Biochemist: The target is a TIGR03067 domain-containing protein from Opitutaceae, possibly just one domain of it: MAAESVNDFEGDWSVVGGRLGGASIPLPETTLSICADAYVVTSETGRDTGKLVWGDADGPLTVDLIGTTGAHAGNTIKAIARVRGDVMQLCYTVDGSARPDGFDVASGTPVVTVRYRRVRANA

The starting nanobody is: QVQLQESGGGLVQAGGSLRLSCKASGILLGGSTNTWYRQAPGKERELVALIDREGKIDTVDSVKGRFTISRDNVQNTVYLEMNNLKPEDTAVYYCNAFFPRHFLSYWGQGTQVTVSS

Co-folded model of the target and the binder:
């Protein structure tokens, strides 16, 4: 049932939680917007933009987040991602240099998992 | 230009104590998750302790009860108080400030801790 199409990631996603090295950490309120091969992170203080490069390897769906504007500009985060219902998870190492093996983060590792909930447009 | 500067490392006998400091410029540490990591020769870098932007602390089991992380937002500095040091604690210790909104973290250059038996 866990089919992961790039189309499943389209839309707006609000941060609901995060973990670092197995410990829960609070995250600032942000929206991650995904449209085609682009992303925008929006918060009270502004916008960061970038590009997405989706991969397909044995195992979880991979994605590179390549910053174009904002503080992350010029940097690449090598991540894995999945969508389950209205929840998206994004998982990456804190320096972005390696992809995690999966979404269950072992204690003591420098791995971040962020959970997002899909934002519905107000009709 | 963000800089994190560790200090307070050195050579200490087993059972001794050290206090590491990580002073930041160009960012406010209180707005980030702050973490101490360590890396022994031939080993992977491992998380030691974190303090999140709400001040909640988490410490790995191998150093729980011996190491304490804290943050002084006025001095813009994160500390690692290390007590009852063991030779196994010998490593380079790095501080990190992580801002998930920006998919960014910043690292210090590291400070060496050597615990002699």
């Amino acid at each position: 049932m866990a089919a992961e199409s790039v189309n499943d990631f389209e839309g707006d996603w609000s941060v609901v939680g995060g973990r670092l090295g197995g410990a829960s950490i609070p995250l600032p309120e942000t929206t991650l917007s995904i449209c085609a091969d682009a992303y925008v992170v929006t918060s009270e203080t502004g916008r960061d933009t970038g590009k997405l490069v989706w991969g397909d390897a044995d195992g979880p769906l991979t994605v590179d987040l390549i910053g174009t504007t904002g503080a992350h500009a010029g940097n690449t985060i090598k991540a894995i991602a999945r969508v389950r219902g209205d929840v998206m998870q994004l998982c990456y190492t804190v320096d972005g240099s390696a992809r995690p093996d999966g979404f269950d983060v072992a204690s003591g590792t420098p791995v971040v998992t962020v959970r997002y909930r899909r934002v519905r447009a107000n009709a | 230009q963000v800089q994190l500067q560790e200090s307070g490392g050195g050579l200490v006998q087993a059972g001794g104590s050290l206090r590491l400091s990580c002073k930041a410029s160009g960012i406010l540490l209180g707005g980030s998750t702050n973490t101490w990591y360590r890396q022994a020769p031939g080993k992977e870098r491992e998380l030691v302790a974190l303090i999140d932007r709400e001040g909640k602390i988490d410490t790995v089991d191998s150093v729980k009860g011996r190491f304490t992380i804290s943050r002084d937002n006025v001095q813009n500095t994160v500390y690692l108080e290390m007590n009852n040091l063991k030779p196994e604690d010998t490593a380079v210790y790095y501080c990190n400030a992580f801002f998930p909104r920006h998919f960014l973290s910043y690292w210090g250059q590291g400070t060496q801790v050597t615990v002699s038996s």

How does it sit?

Structural biologist: Every structure and outcome here is a computed prediction, untested by experiment. Numbering each chain sequentially, CDR3 places Phe103 among the target's Tyr39, Val41, Leu65, His72, Ile77, Leu90 and Tyr92. The binder's CDR2 follows target residues 23 to 28, while its framework meets Val94, Gly108 and Pro110.

Biochemist: The first candidate changes the binder's arginine 53 to tryptophan, histidine 102 to asparagine and leucine 104 to glutamine. What happens?

Structural biologist: Predicted affinity is much lower. Originally these residues touch the target's Pro28, Asp48 and Ala71. No reliable pose emerges, so contacts cannot explain the loss.

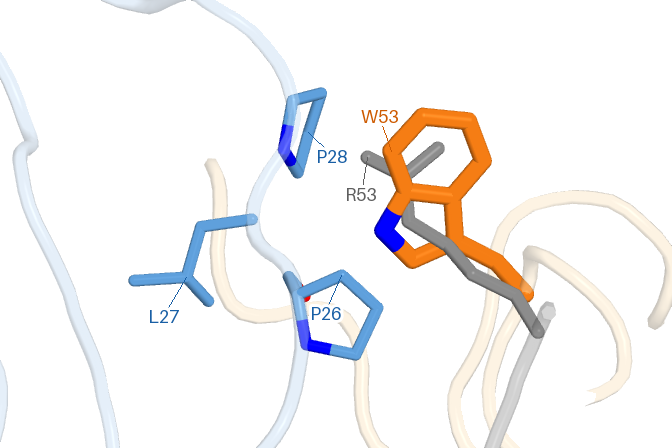
Arginine 53 to tryptophan near target Pro26, Leu27 and Pro28, with the old side chain gray, the new orange and the target blue. Here and below, any dashes link polar atoms that lie close in one sampled model; the text counts only contacts that most of the models share.

Biochemist: What about threonine 33 to isoleucine, asparagine 96 to tyrosine and arginine 101 to tryptophan?

Structural biologist: Binding is predicted to weaken sharply, and the placement is uncertain. Tryptophan cannot reproduce Arg101's salt bridge to target Asp48, but all three side chains grow, so crowding is also possible.

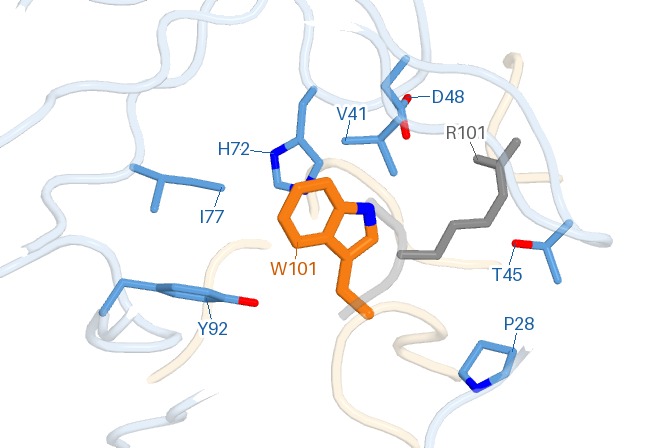
Arginine 101 to tryptophan near target Val41, Thr45 and Asp48.

Biochemist: And leucine 50 to tyrosine, with proline 100 and leucine 104 both to phenylalanine?

Structural biologist: The modelled interaction gets weaker. Tyr50 adds a hydrogen bond to the target's Ser24 backbone, and Phe100 reaches beyond Leu27 to Val15, Pro28, Thr30 and Val114. Yet the binder loses contacts at 54, 58 and 98, perhaps displaced by the rings.

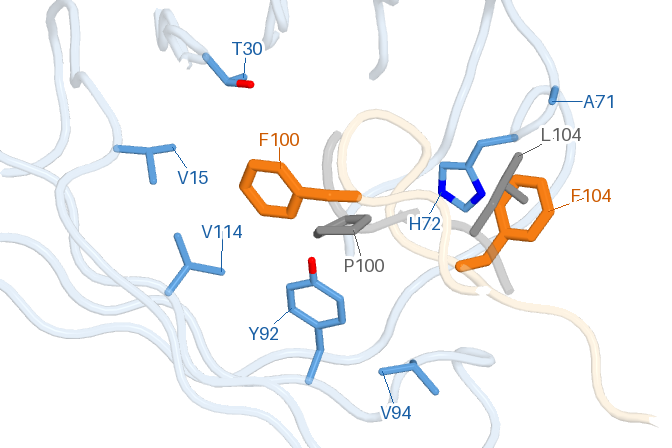
Proline 100 and leucine 104 to phenylalanine near target Val15, His72 and Val114.

Biochemist: Leucine 50 to asparagine with aspartate 52 to glycine?

Structural biologist: That pair is computed to be strongly unfavorable, with no dependable pose. The original CDR2 side chains cover target Ile25 and Pro26, which a polar amide and a glycine probably do poorly.

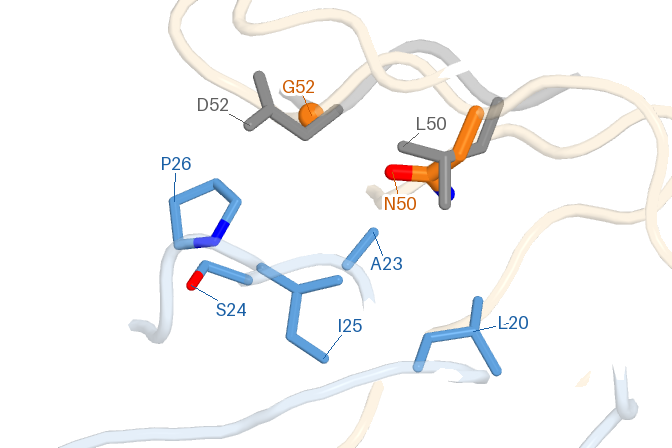
Leucine 50 to asparagine and aspartate 52 to glycine near target Ile25 and Pro26.

Biochemist: Aspartate 58 to threonine plus leucine 104 to threonine?

Structural biologist: Predicted affinity is essentially unchanged. Thr58 keeps the contact with target Ala23, the shorter Thr104 only grazes Ala71, and Arg101 loses its salt bridge. The starting design remains the best design so far.

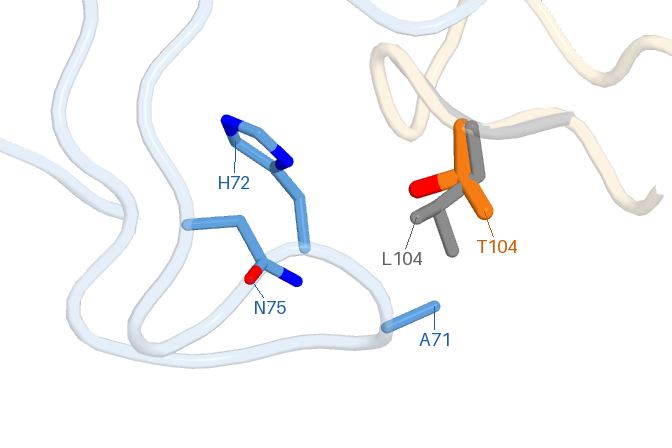
Leucine 104 to threonine near target Ala71 and His72.

Biochemist: How about threonine 33 to arginine, glutamate 54 to tyrosine and lysine 56 to arginine?

Structural biologist: It is predicted to bind far more weakly and finds no convincing orientation. CDR1's Thr33 lies near target Leu20 and Ile25, plausibly a poor place for a long, charged side chain.

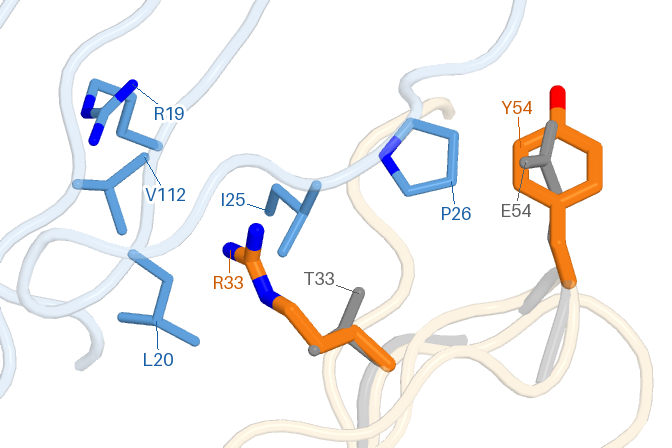
Threonine 33 to arginine and glutamate 54 to tyrosine, laid onto the earlier pose, near target Leu20, Ile25 and Pro26.

Biochemist: Aspartate 58 to serine, leucine 104 to valine and serine 105 to asparagine?

Structural biologist: The modelled interaction gets much weaker. The original residues meet target Ala23, Ala71 and Val94, respectively, but without a trustworthy new pose the cause is unclear.

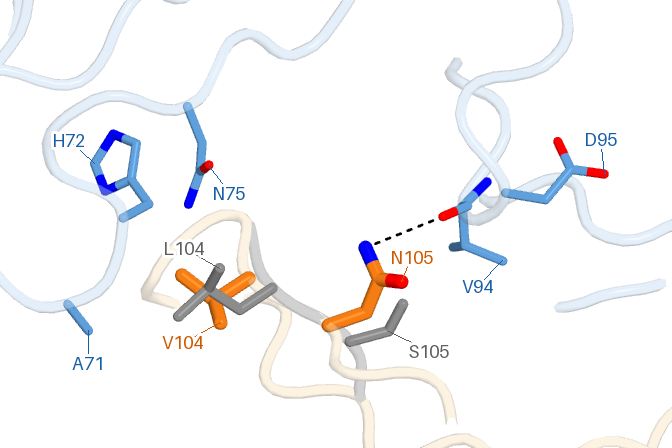
Leucine 104 to valine and serine 105 to asparagine near target Ala71 and Val94.

Biochemist: Arginine 53 to isoleucine, glutamate 54 to leucine and proline 100 to valine?

Structural biologist: Predicted affinity is higher, and this becomes the best design so far. Ile53 extends from target Pro28 to Pro26 and Leu27, Leu54 keeps Pro26, and Val100 adds Pro28 and Val114 to Leu27. Nonpolar side chains seem to suit this hydrophobic stretch, though the three share the credit.

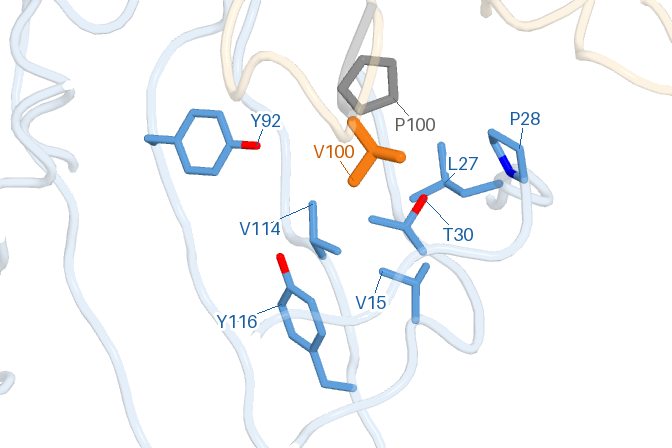
Proline 100 to valine near target Leu27, Pro28 and Val114.

Biochemist: Building on that, glycine 31 to asparagine and histidine 102 to threonine?

Structural biologist: Together they are predicted to weaken binding. Asn31 makes no lasting contact. Thr102 still touches target Ala71, but neighboring Phe103 and Leu104 lose His72 and Ile77, suggesting CDR3 settles differently.

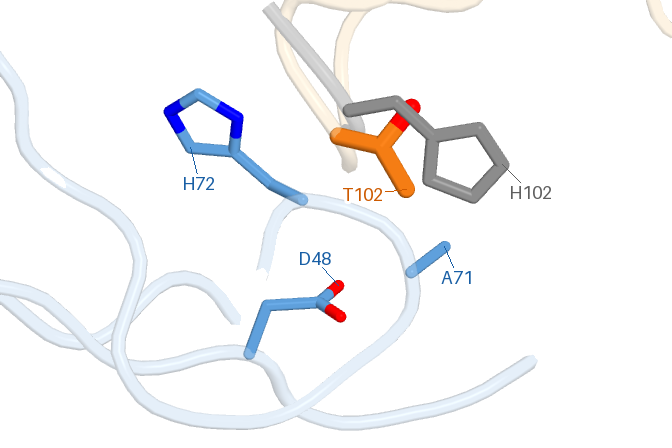
Histidine 102 to threonine near target Asp48, Ala71 and His72.

Biochemist: Threonine 33 to leucine alone?

Structural biologist: Predicted affinity is far lower. Leu33 meets target Leu20 and Ile25 just as threonine does, while the binder's Leu50 loses Leu20. That hardly explains the drop, but every larger residue tried at 33 accompanies a large loss, so space may be tight.

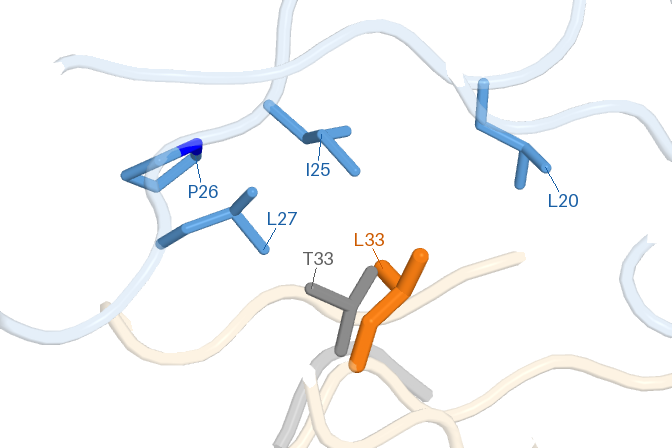
Threonine 33 to leucine near target Leu20 and Ile25.

Biochemist: Leucine 54 to tyrosine, arginine 101 to histidine and histidine 102 to alanine?

Structural biologist: The combination is computed to be unfavorable. Tyr54 retains target Pro26, but His101 trades arginine's bonds to Thr45 and Asp48 for contact with Pro28 and Thr30. Ala102 loses Ala71, so two CDR3 positions may be less well anchored.

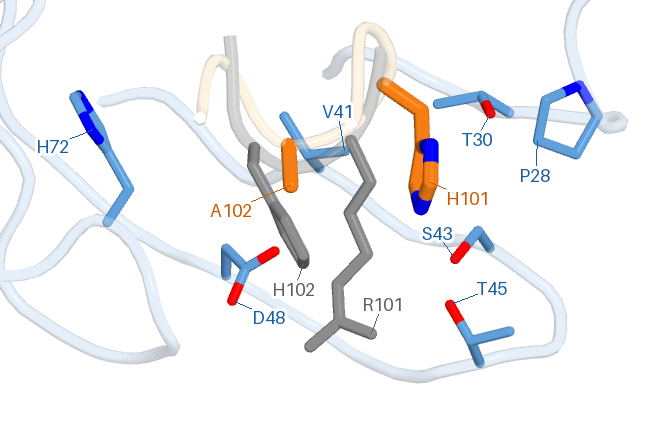
Arginine 101 to histidine and histidine 102 to alanine near target Pro28, Thr45 and Asp48.

Biochemist: Aspartate 52 to glycine by itself?

Structural biologist: The modelled interaction gets weaker. Aspartate rests against target Ile25 and Pro26, whereas glycine holds neither, and Leu54 also loses Pro26. The side chain probably helps position CDR2.

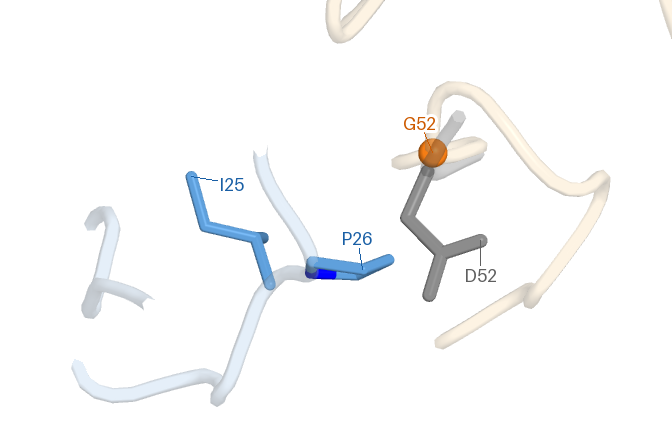
Aspartate 52 to glycine near target Ile25 and Pro26.

Biochemist: Leucine 50 to proline, isoleucine 53 to valine and leucine 104 to phenylalanine?

Structural biologist: This candidate is predicted to bind much more weakly. Pro50 abandons target Leu20 and Ile25, Val53 retains only Pro28, and Phe104 exchanges Ile77 for Ala71. Proline may also distort the binder's strand.

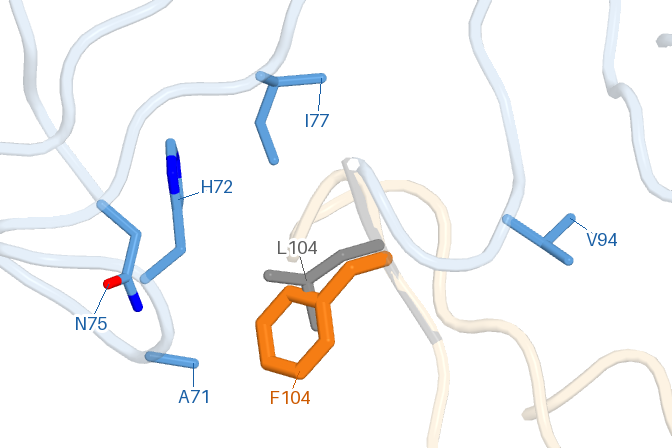
Leucine 104 to phenylalanine near target Ala71, His72 and Ile77.

Biochemist: Leucine 54 to lysine with tyrosine 106 to arginine?

Structural biologist: Predicted affinity is lower. Lys54 still meets target Pro26, and Arg106, like tyrosine, only brushes Ala71. The binder's Phe103 and Leu104 both lose Ile77, though why is unclear.

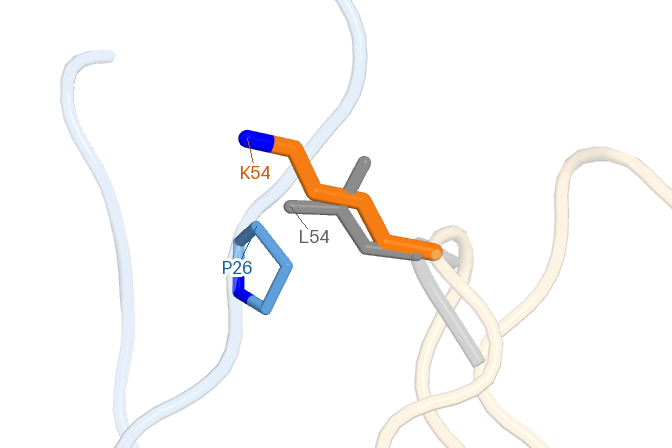
Leucine 54 to lysine beside target Pro26.

Biochemist: What does arginine 101 to glutamate do?

Structural biologist: It is predicted to strengthen binding, giving a new best design so far. The salt bridge to target Asp48 goes, but Glu101 touches Pro28 and Ser43 and keeps a hydrogen bond to Thr45. The binder's His102 gains one to Thr45 too, so the shorter side chain may let the loop fit better.

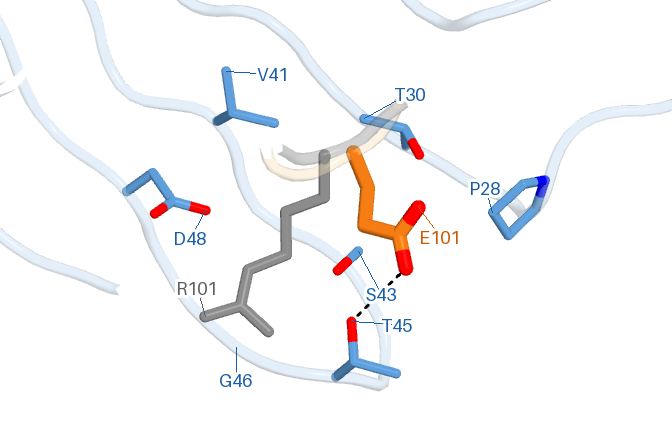
Arginine 101 to glutamate near target Ser43, Thr45 and Asp48.

Biochemist: With that carried forward, serine 105 to asparagine?

Structural biologist: The modelled interaction stays about level. Both residues lie against target Val94, and asparagine adds a hydrogen bond to its backbone without evident benefit. Serine stays.

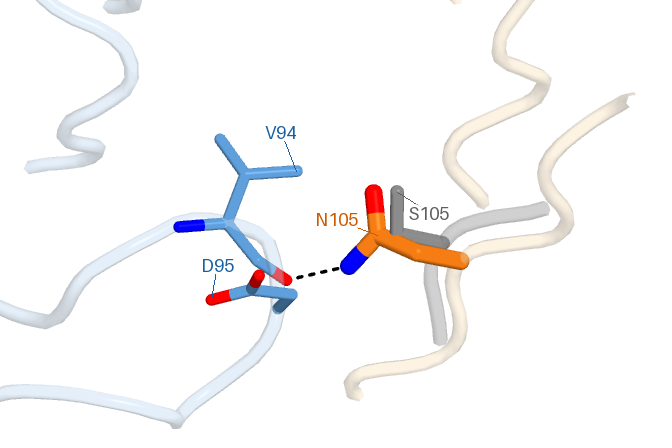
Serine 105 to asparagine near target Val94 and Asp95.

Biochemist: Leucine 50 to tyrosine, aspartate 52 to proline and leucine 104 to histidine?

Structural biologist: These are computed to be highly unfavorable. Tyr50 adds target Leu20 and Ala23, Pro52 keeps Pro26, and His104 bonds to Ala71's backbone. However, Glu101 loses its bond to target Thr45, so local gains may come at the expense of overall fit.

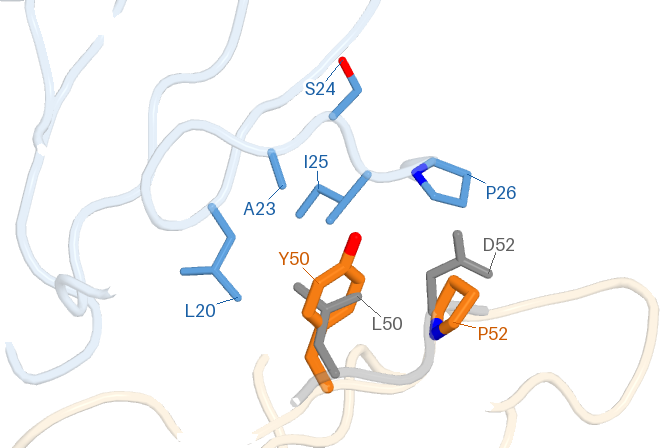
Leucine 50 to tyrosine and aspartate 52 to proline near target Leu20, Ile25 and Pro26.

Biochemist: Aspartate 58 to threonine, valine 100 to arginine and leucine 104 to isoleucine?

Structural biologist: Predicted affinity is much lower, and no credible pose forms. Val100 sits against target Leu27 and Pro28, where arginine's charge could be costly, although this substitution is not isolated.

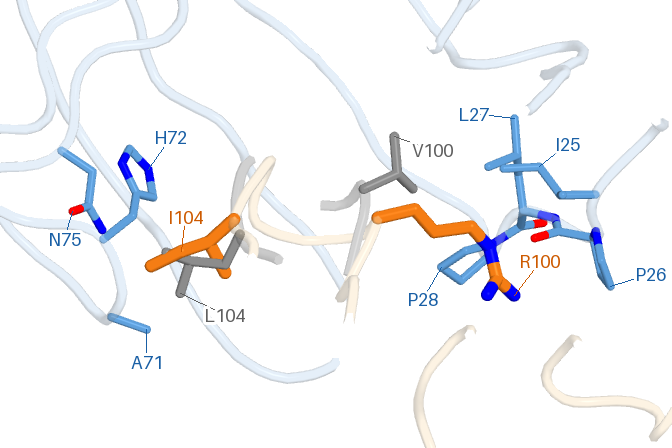
Valine 100 to arginine and leucine 104 to isoleucine near target Leu27, Pro28 and Ala71.

Biochemist: Aspartate 58 to threonine with phenylalanine 98 to leucine?

Structural biologist: This one is predicted to bind more tightly, and both substitutions are kept. Thr58 retains target Ala23, while Leu98 keeps Val94 and Val112 and swaps Tyr92 for Leu20. Leucine may fit that hydrophobic patch better, though either substitution could be responsible.

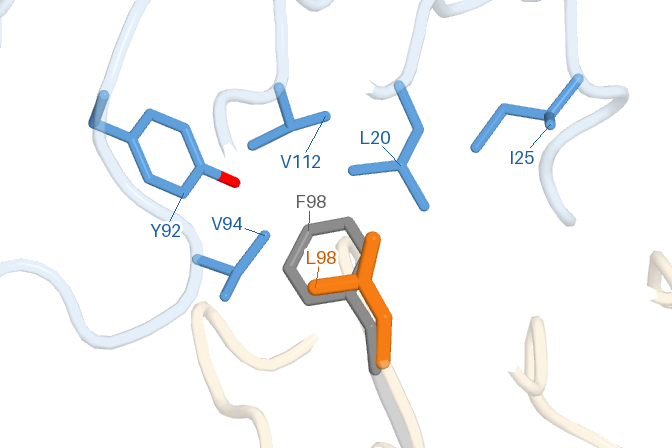
Phenylalanine 98 to leucine near target Leu20, Tyr92, Val94 and Val112.

Biochemist: Which design is best overall?

Structural biologist: That last candidate, with a confidently modelled interface and much higher predicted affinity than the start. It carries Ile53, Leu54, Thr58, Leu98, Val100 and Glu101: QVQLQESGGGLVQAGGSLRLSCKASGILLGGSTNTWYRQAPGKERELVALIDILGKITTVDSVKGRFTISRDNVQNTVYLEMNNLKPEDTAVYYCNALFVEHFLSYWGQGTQVTVSS

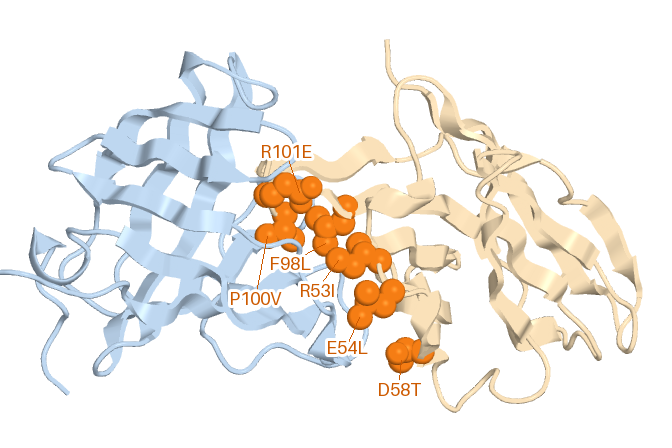
The final complex, target pale blue and binder pale orange, with side chains differing from the start as orange spheres.

Biochemist: So what does this target want?

Structural biologist: The predictions favor moderately sized aliphatic residues at binder positions 50, 53, 54, 98 and 100, covering the target's Leu20, Ile25 to Pro28, Val94, Val112 and Val114. Phe103 occupies the largely hydrophobic pocket throughout the well-placed models, though no alternative is tested. Beside it, Glu101 and His102 suit the polar patch of target Ser43, Thr45 and Asp48, and Leu104 covers Ala71 and His72. Serine or asparagine serves at binder position 105, and the framework's Tyr37, Leu47 and Trp107 support the fit.

The clearest things to avoid are enlarging the binder's Thr33 and removing Asp52's side chain. Replacing Leu50 or His102, or putting a large residue at 100, also looks unfavorable, though only in combinations. Extra contacts or a salt bridge alone do not ensure higher predicted affinity.